User: The target is a Streptomyces type II toxin-antitoxin system RelE/ParE family toxin: MAYRIAYASQAETARRRLPAPRRSALDKAMKSTIGTNPYGHGSVEAKPGERDYREATVPSADAIVVYYISAPDVLTITAVKLITF

The starting binder is an antibody Fv: VH: EVQLVQSGAEVKKPGESLKISCKGSGYTFTDHSIGWVRQMPGKGLEWMGDIILEDSFTTYSEKFKVQVTISADKSISTAYLQWSSLKASDTAMYYCARGLYDERSSYQMIYDYWGQGTLVTVSS VL: DIVMTQTPLSLSVTPGQPASISCRSSQSLYNKYYNSFLHWYLQKPGQSPQLLIYKVSNRASGVPDRFSGSGSGTDFTLKISRVEAEDVGVYYCSQEFDVPLTFGQGTKVEIK

Predicted structure:
């Protein structure tokens, strides 16, 4: 099951500020990792006890992403923080 | 010899419009961003916003978002800062500055070259 | 907005003596893997600001090795090992961890 990836808050601004090749690499990496299993890929709870609020390193994009996972019937991941290197 | 050359000092009245410029030379203009920084008389530095020249994407500090417009003309390597209606409180020095570009990271808000500044005086 | 607080706001130094300027952020500028979002500028009297230190500890081109930066998380320090007359001006820290970019209020360094 594939999740739709949305960007909001700081993450949308940070994504728009990437050079186009890096932005494409981020989009692809998010879709192929977090988008296929948002609880996997080395992700951790960004705040203890909040299972659906996660932080993950996305090595292929040189980025760290903080995101929410939607209710099961919505199938949406919303990135809210993006740190790039 | 990277250079950012800003337009000259301005004396304006409240309610008037103004567009100041920042011309870059000595580098590939579209590889970088241009940030705008305000310094009120006797005060510190305030980031107003910037423009990424590759696609003209602008980012504003919320404080300045409705007060100014940042734009650029890539064909003449020039960035602009403009007001539709100046206020006396807009009296300040305005600097443009070039952001670092690192192909391995994002456009960075690290300003390695600065313009000479444009003094804007708004008074009756 | 991330607030950057510099101490001291003013510093009077005997030539050849060390100087140290502190910059504290209202929230961590450090993800557990990366610490590169704190920069320093110098504005000499009557001049535009100039980049001094970027990414905490990297000297900009042409900056003498008597300038060094350090720190992590919320606490950052700029050190001048031996202050010279040409070092007079106002020093600003800045963060680019989050938009908007913010500066410290500045530290005026002068020779006594």
């Amino acid at each position: 099951m594939a999740y739709r990836i949305a960007y909001a808050s700081q993450a949308e601004t940070a994504r728009r500020r990437l050079p186009a090749p890096r932005r494409s690499a981020l989009d692809k990496a998010m879709k192929s990792t977090i988008g296929t299993n948002p609880y996997g890929h080395g992700s951790v709870e960004a705040k203890p006890g909040e299972r659906d609020y996660r932080e993950a390193t996305v090595p292929s994009a040189d980025a760290i992403v903080v995101y929410y996972i939607s209710a099961p019937d919505v199938l949406t991941i919303t990135a809210v923080k993006l740190i790039t290197f | 010899e990277v250079q950012l050359v800003q337009s000259g000092a301005e004396v304006k009245k409240p309610g008037e419009s103004l567009k100041i410029s920042c011309k870059g030379s000595g580098y590939t203009f579209t590889d970088h961003s241009i940030g705008w920084v305000r310094q009120m008389p006797g005060k510190g530095l305030e980031w107003m916003g910037d423009i990424i020249l590759e696609d003209s994407f602008t980012t504003y500090s919320e404080k300045f978002k409705v007060q100014v417009t940042i734009s650029a003309d890539k064909s003449i390597s020039t960035a602009y800062l403009q007001w539709s209606s100046l206020k006396a409180s807009d009296t300040a020095m305005y600097y443009c500055a070039r952001g670092l570009y690192d192909e391995r990271s994002s456009y960075q808000m690290i300003y390695d070259y600065w313009g000479q500044g444009t003094l804007v005086t708004v008074s009756s | 907005d991330i607030v950057m607080t510099q101490t001291p706001l003013s510093l009077s130094v005997t030539p050849g003596q060390p100087a140290s300027i502190s910059c504290r952020s209202s929230q961590s500028l450090y993800n557990k893997y990366y610490n590169s979002f704190l920069h320093w500028y110098l504005q000499k009297p009557g001049q535009s600001p100039q980049l001094l230190i970027y990414k905490v500890s990297n000297r900009a081109s042409g900056v003498p090795d008597r300038f060094s930066g350090s720190g992590s998380g919320t606490d950052f320090t700029l050190k001048i090992s031996r202050v010279e007359a040409e070092d007079v001006g106002v020093y600003y820290c800045s963060q680019e961890f989050d938009v908007p970019l913010t500066f410290g209020q500045g530290t005026k360094v002068e020779i006594k």

Where do they meet?

Model: Every structure and binding effect here is inferred by computation, not observed. Numbering is sequential along each chain, not by an antibody scheme.

Heavy-chain CDR-H2 and CDR-H3 face the target's arginine-rich stretch from R16 to R22, with heavy-chain D50 and D55 forming salt bridges to target R17 and R16, respectively. Light-chain CDR-L1 covers the hydrophobic target residues I64, I83 and F85. Each step is compared with the parent, the best design so far.

User: In CDR-H3, heavy-chain Y101 grazes target P19, and Y107 rests against target L18 and P19. What do Y101F and Y107L do?

Model: The modelled interface deteriorates, so the parent stays. No reliable pose emerges, leaving it unclear whether the lost hydroxyls or the lost ring matter.

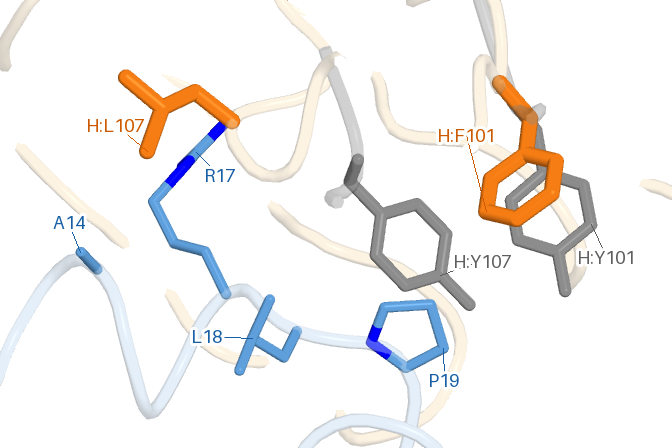
Heavy-chain Y101F and Y107L overlaid on the parent's pose near target R17, L18 and P19, with old side chains gray, new ones orange and target residues blue. Only one of the repeated predictions is pictured each time, with dashes for its possible hydrogen bonds; the text follows the consensus of the predictions, so the two can differ.

User: Heavy-chain F57, in CDR-H2, lies against target R16 and R17. What about F57L with heavy-chain Y107F?

Model: This pair underperforms in silico and is dropped. Its placement is uncertain, though leucine may be a poor substitute for a flat ring beside arginines.

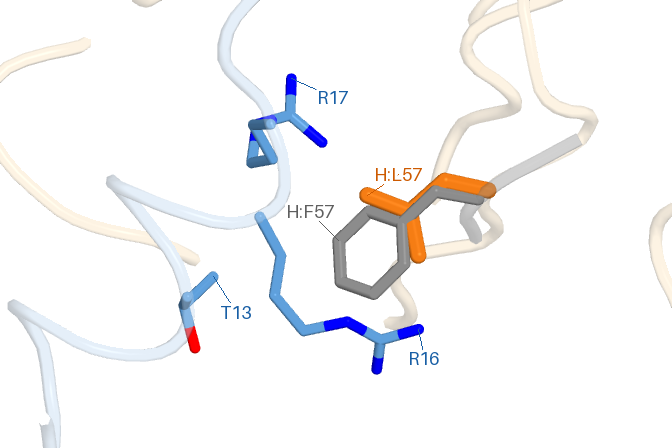
Heavy-chain F57L beside target T13, R16 and R17.

User: Heavy-chain T59 hydrogen-bonds to target R17, while heavy-chain S105 brushes target P19 and R22. How do T59G and S105G fare?

Model: They are expected to hurt, and the parent stands. There is no dependable pose to explain it, but the glycines could loosen the backbone.

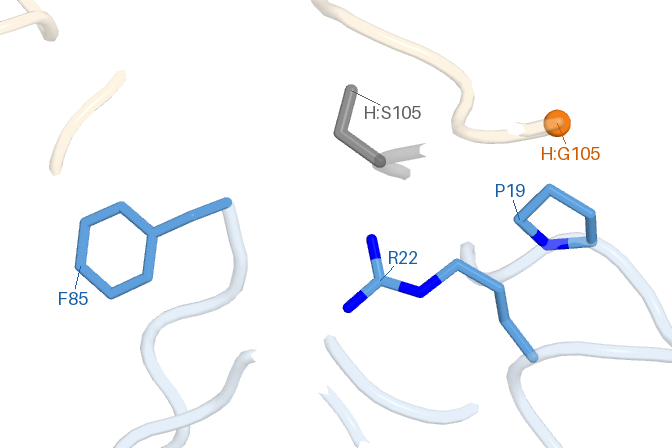
Heavy-chain S105G overlaid on the parent's pose near target P19, R22 and F85.

User: Heavy-chain S106 lightly touches target R17, L18 and P19, and heavy-chain Q108 has no stable contact. And S106T with Q108L?

Model: The modelled interface improves, making this the parent. T106 keeps those light contacts and also reaches target R22 and T84, while L108 makes no lasting contact. The pair may help shape CDR-H3, but the contacts explain little.

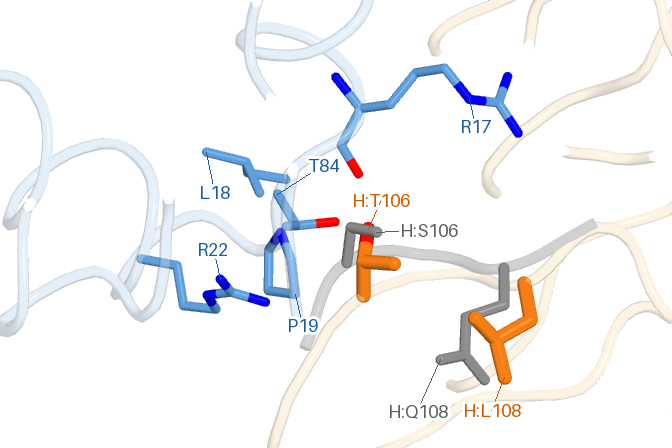
Heavy-chain S106T and Q108L with target R17, L18, P19, R22 and T84.

User: Heavy-chain R104 skims target R22 and F85. Suppose R104Y accompanies heavy-chain F57D, replacing the ring against target R16 and R17?

Model: That is computed to be strongly unfavorable and is discarded. No trustworthy pose results, so an acid near the arginines appears insufficient to offset what is removed.

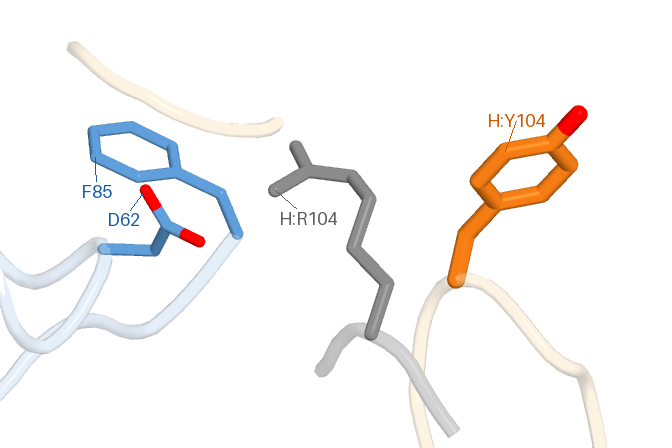
Heavy-chain R104Y overlaid on the parent's pose near target D62 and F85.

User: Heavy-chain Y107 now leans on target P19, with heavy-chain F57 still against target R16 and R17. What of F57Y and Y107H?

Model: They underperform badly in silico, so the parent remains. The pose is unresolved, and simply keeping both positions aromatic seems not to be enough.

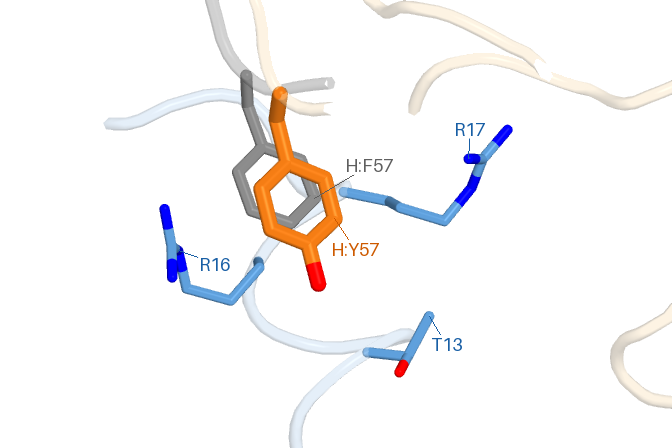
Heavy-chain F57Y beside target T13, R16 and R17.

User: Light-chain K32 forms a salt bridge with target E55. What happens with K32G plus heavy-chain R104K, at the residue skimming target R22 and F85?

Model: The combination is computed to be favorable and is carried forward. Heavy-chain K104 sits against target F85 and hydrogen-bonds through its backbone to target R22. Heavy-chain Y107 gains a backbone-to-backbone bond with target R17, and light-chain Y34 bonds to the backbone of target T84. This closer fit may outweigh losing the salt bridge and the bond from heavy-chain T59 to target R17.

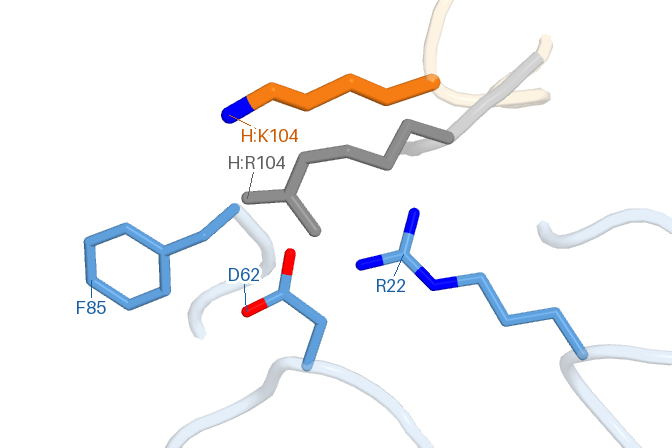
Heavy-chain R104K with target R22, D62 and F85.

User: Heavy-chain D50 pairs with target R17, and light-chain N31 contacts target I83. How about D50L and N31Q?

Model: The modelled interface deteriorates sharply, and neither is kept. No convincing pose appears. Depriving target R17 of its counter-charge is a plausible cause, though the longer glutamine could contribute.

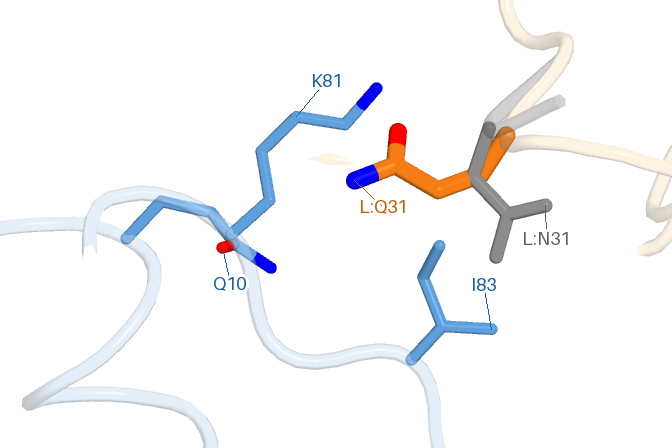
Light-chain N31Q overlaid on the parent's pose near target Q10, K81 and I83.

User: Heavy-chain E54 just reaches target P19 and A20. What if E54M joins light-chain N31V, at the contact with target I83?

Model: This step is expected to hurt and is set aside. Light-chain V31 adds target I64, while heavy-chain M54 finds no regular partner. The pose shifts, making some new contacts but breaking heavy-chain D55's salt bridge to target R23 and heavy-chain Y107's backbone pairing with target R17. Those losses may dominate.

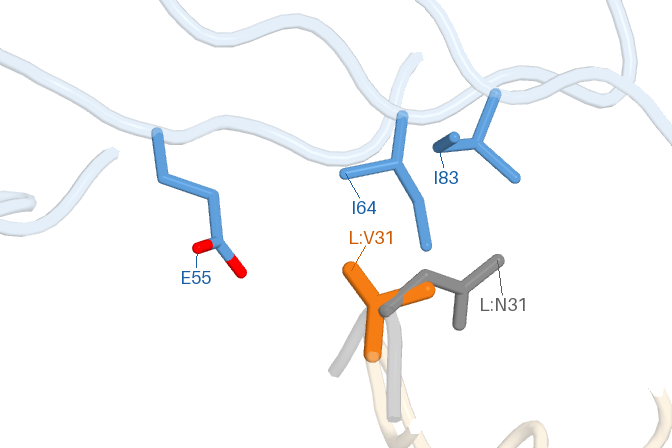
Light-chain N31V near target E55, I64 and I83, with the parent overlaid on the new pose.

User: In this parent, heavy-chain F57 rests on target R16 and light-chain N31 on target I83. What about F57D with N31L?

Model: The result is computed to be highly unfavorable, leaving the parent in place. Heavy-chain D57 does form a salt bridge with target R16, and light-chain L31 spreads over target E55, I64, V66 and I83. But the binder moves: heavy-chain Y107 loses its backbone pairing with target R17, and light-chain Y33 loses its bond to target E55 and its packing against I64. The local gains seem to cost the wider fit.

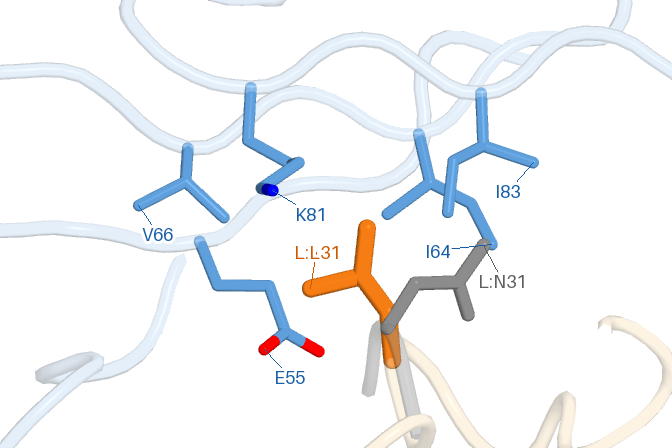
Light-chain N31L near target E55, I64, V66 and I83, with the parent overlaid on the new pose.

User: Heavy-chain I52 and F57 lie against target R17 and R16, respectively. What do I52L and F57V give?

Model: They underperform heavily in silico and are rejected. Both retain their partners, yet hydrogen bonds vanish between heavy-chain T106 and target R22, and between light-chain Y34 and target T84. Side-chain shape in CDR-H2 may influence how the other loops sit.

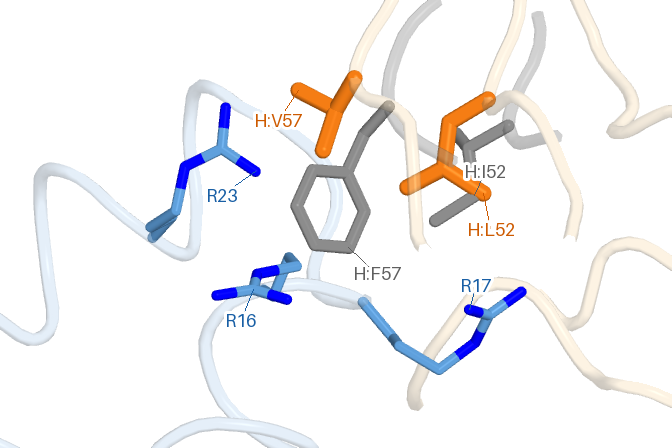
Heavy-chain I52L and F57V with target R16, R17 and R23.

User: Heavy-chain Y101 now presses on target P19, and heavy-chain K104 engages target R22 and F85. And Y101W with K104L?

Model: These are expected to hurt considerably, so the parent holds. L104 preserves the lysine's contacts, but W101 only grazes target P19. Heavy-chain T106 loses its bond to target R22, as does light-chain Y33 to target E55. The bulkier ring or missing charge might disturb CDR-H3.

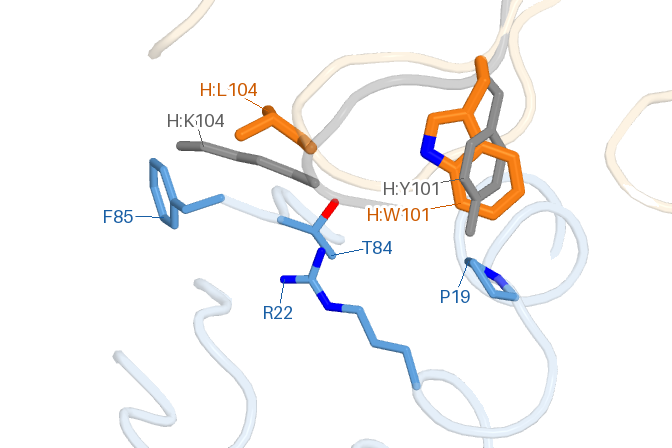
Heavy-chain Y101W and K104L with target P19, R22, T84 and F85.

User: Heavy-chain S105 sits against target P19. Light-chain Y34 covers target I83 and F85 and bonds to the backbone of target T84. What follows from S105I and Y34F?

Model: The modelled interface deteriorates greatly, and both are dropped. Light-chain F34 keeps the packing but lacks the hydroxyl for that bond. Heavy-chain I105 makes only glancing contacts, and heavy-chain K104 comes off target F85. Either the missing hydroxyl or crowding in CDR-H3 could be responsible.

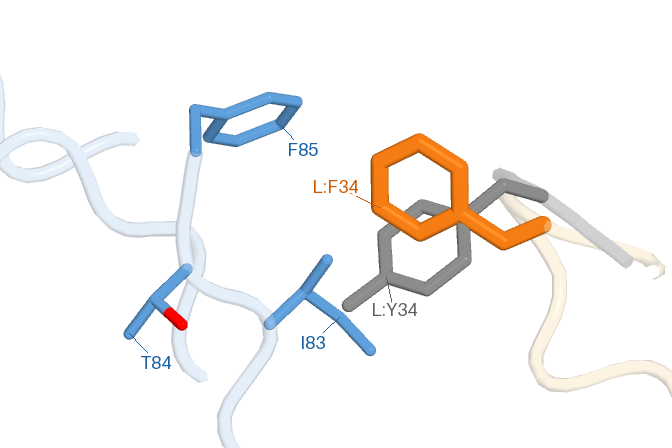
Light-chain Y34F beside target I83, T84 and F85.

User: Heavy-chain M109 lies along target R17. How does M109F do with heavy-chain S105G, at the contact with target P19?

Model: This variant outperforms in silico and becomes the parent. F109 contacts target T13 as well as R17, while G105 lightly touches target R17 and P19. Heavy-chain T106 settles against target R17, and heavy-chain K104 bonds to the backbone of target F85, though both lose bonds to target R22. The ring may suit arginine's flat face while glycine lets the loop adjust, but their effects are not separated.

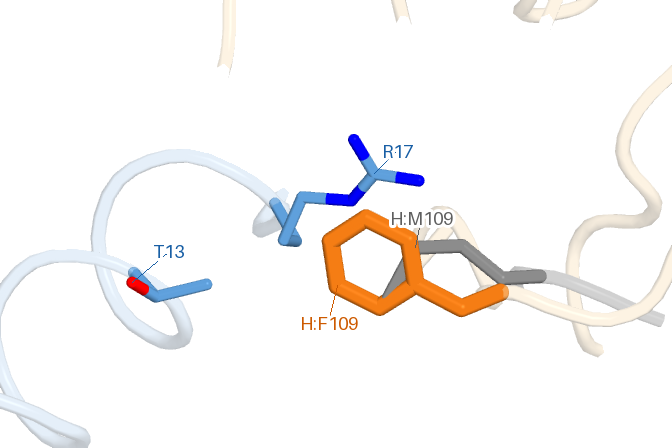
Heavy-chain M109F beside target T13 and R17.

User: Light-chain N31 touches target I83, and light-chain Y33 covers target I64, I83 and F85. What about N31I and Y33F?

Model: They are computed to be unfavorable and are not retained. I31 adds target I64, but F33 has no persistent contact, suggesting that the tyrosine hydroxyl helps position the ring.

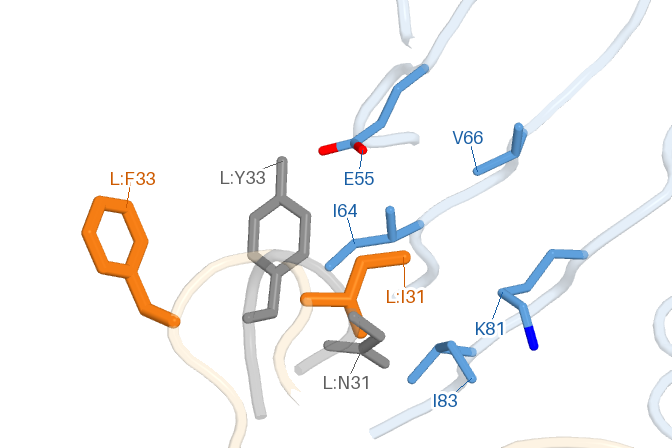
Light-chain N31I and Y33F near target E55, I64 and I83, with the parent overlaid on the new pose.

User: Heavy-chain F109 meets target T13 and R17, while light-chain G32 has no stable partner. What do F109R and G32K do?

Model: They are expected to hurt severely, so the parent is unchanged. No reliable pose is found. Since earlier parents accommodate light-chain K32, repulsion between the new arginine and target R17 is the likelier cause.

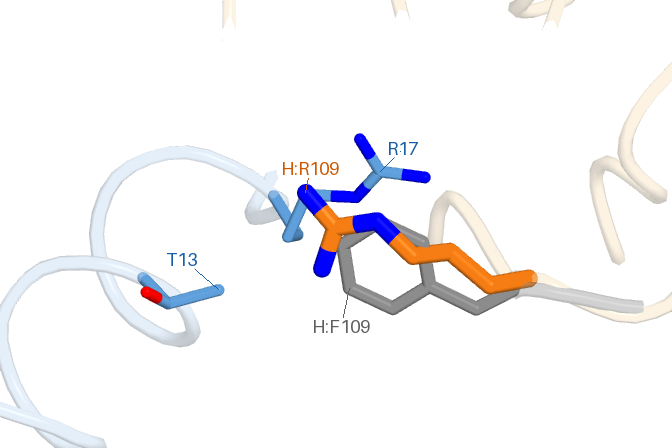
Heavy-chain F109R overlaid on the parent's pose near target T13 and R17.

User: Light-chain E96, in CDR-L3, makes no consistent contact. Suppose E96D comes with light-chain N31I, beside target I83?

Model: The pair underperforms in silico and is left behind. D96 remains unengaged, while I31 reaches target E55, I64 and I83. Despite gains elsewhere, light-chain Y33 loses target I64, and heavy-chain D55 loses its bridge to target R23. Isoleucine may compete with the neighboring tyrosine for the same surface.

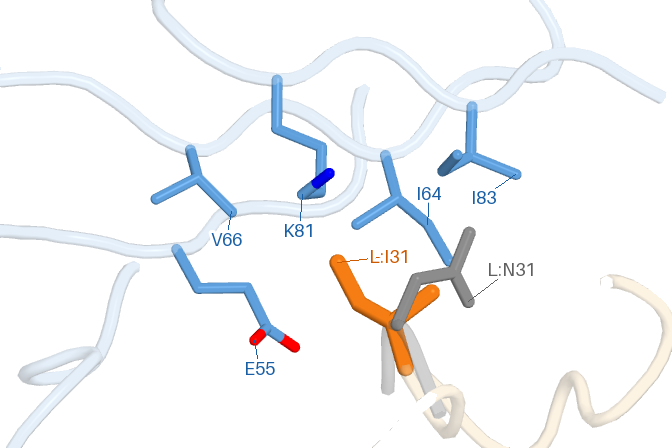
Light-chain N31I near target E55, I64 and I83, with the parent overlaid on the new pose.

User: Light-chain Y30 has no regular target contact, whereas light-chain Y33 spans target I64, I83 and F85. How do Y30K and Y33F fare?

Model: The modelled interface deteriorates substantially, and the parent stays. K30 finds no partner, F33 again disengages, and heavy-chain T106 and light-chain V99 lose target R17 and T13, respectively. This supports a role for the Y33 hydroxyl, although Y30K may also unsettle CDR-L1.

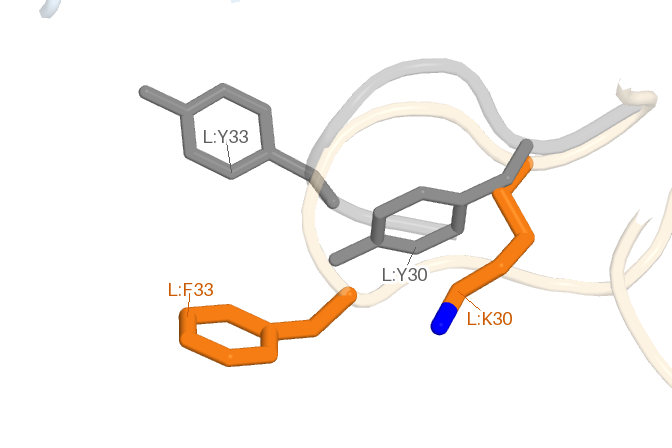
Light-chain Y30K and Y33F, with no target residue near enough to draw.

User: Which design is best overall?

Model: The one carrying heavy-chain R104K, S105G, S106T, Q108L and M109F with light-chain K32G, which far outperforms the start in silico and has a confidently predicted interface: VH: EVQLVQSGAEVKKPGESLKISCKGSGYTFTDHSIGWVRQMPGKGLEWMGDIILEDSFTTYSEKFKVQVTISADKSISTAYLQWSSLKASDTAMYYCARGLYDEKGTYLFIYDYWGQGTLVTVSS VL: DIVMTQTPLSLSVTPGQPASISCRSSQSLYNGYYNSFLHWYLQKPGQSPQLLIYKVSNRASGVPDRFSGSGSGTDFTLKISRVEAEDVGVYYCSQEFDVPLTFGQGTKVEIK

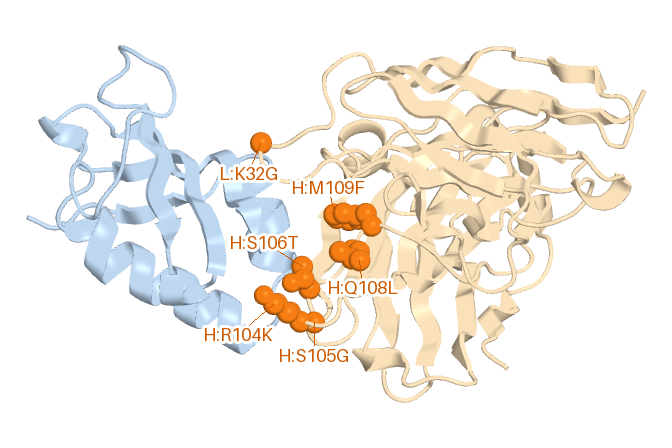
The final complex, with the target pale blue, the binder pale orange and side chains that differ from the start as orange spheres.

User: What does this target want from a binder?

Model: The predictions favor surrounding target R17 with an acid at heavy-chain 50, hydrophobic packing from heavy-chain I52 and F109, and backbone hydrogen bonds from heavy-chain Y107 and L108. Nearby, they favor acidic heavy-chain D55 for target R16 and R23, and the heavy-chain F57 ring against target R16. In CDR-H3, compact residues suit heavy-chain 105 and 106, while heavy-chain K104 reaches target D62 and F85 despite lying near the like charge of target R22.

Over target I64, I83 and F85, the predictions favor light-chain N31 and tyrosines at light-chain 33 and 34, hydroxyls included.

They disfavor replacing heavy-chain D50, F57 or Y107, placing a positive charge at heavy-chain 109, and making light-chain 31 hydrophobic, where extra local contacts come with losses elsewhere. Because every step pairs two mutations, each single-position preference remains an inference.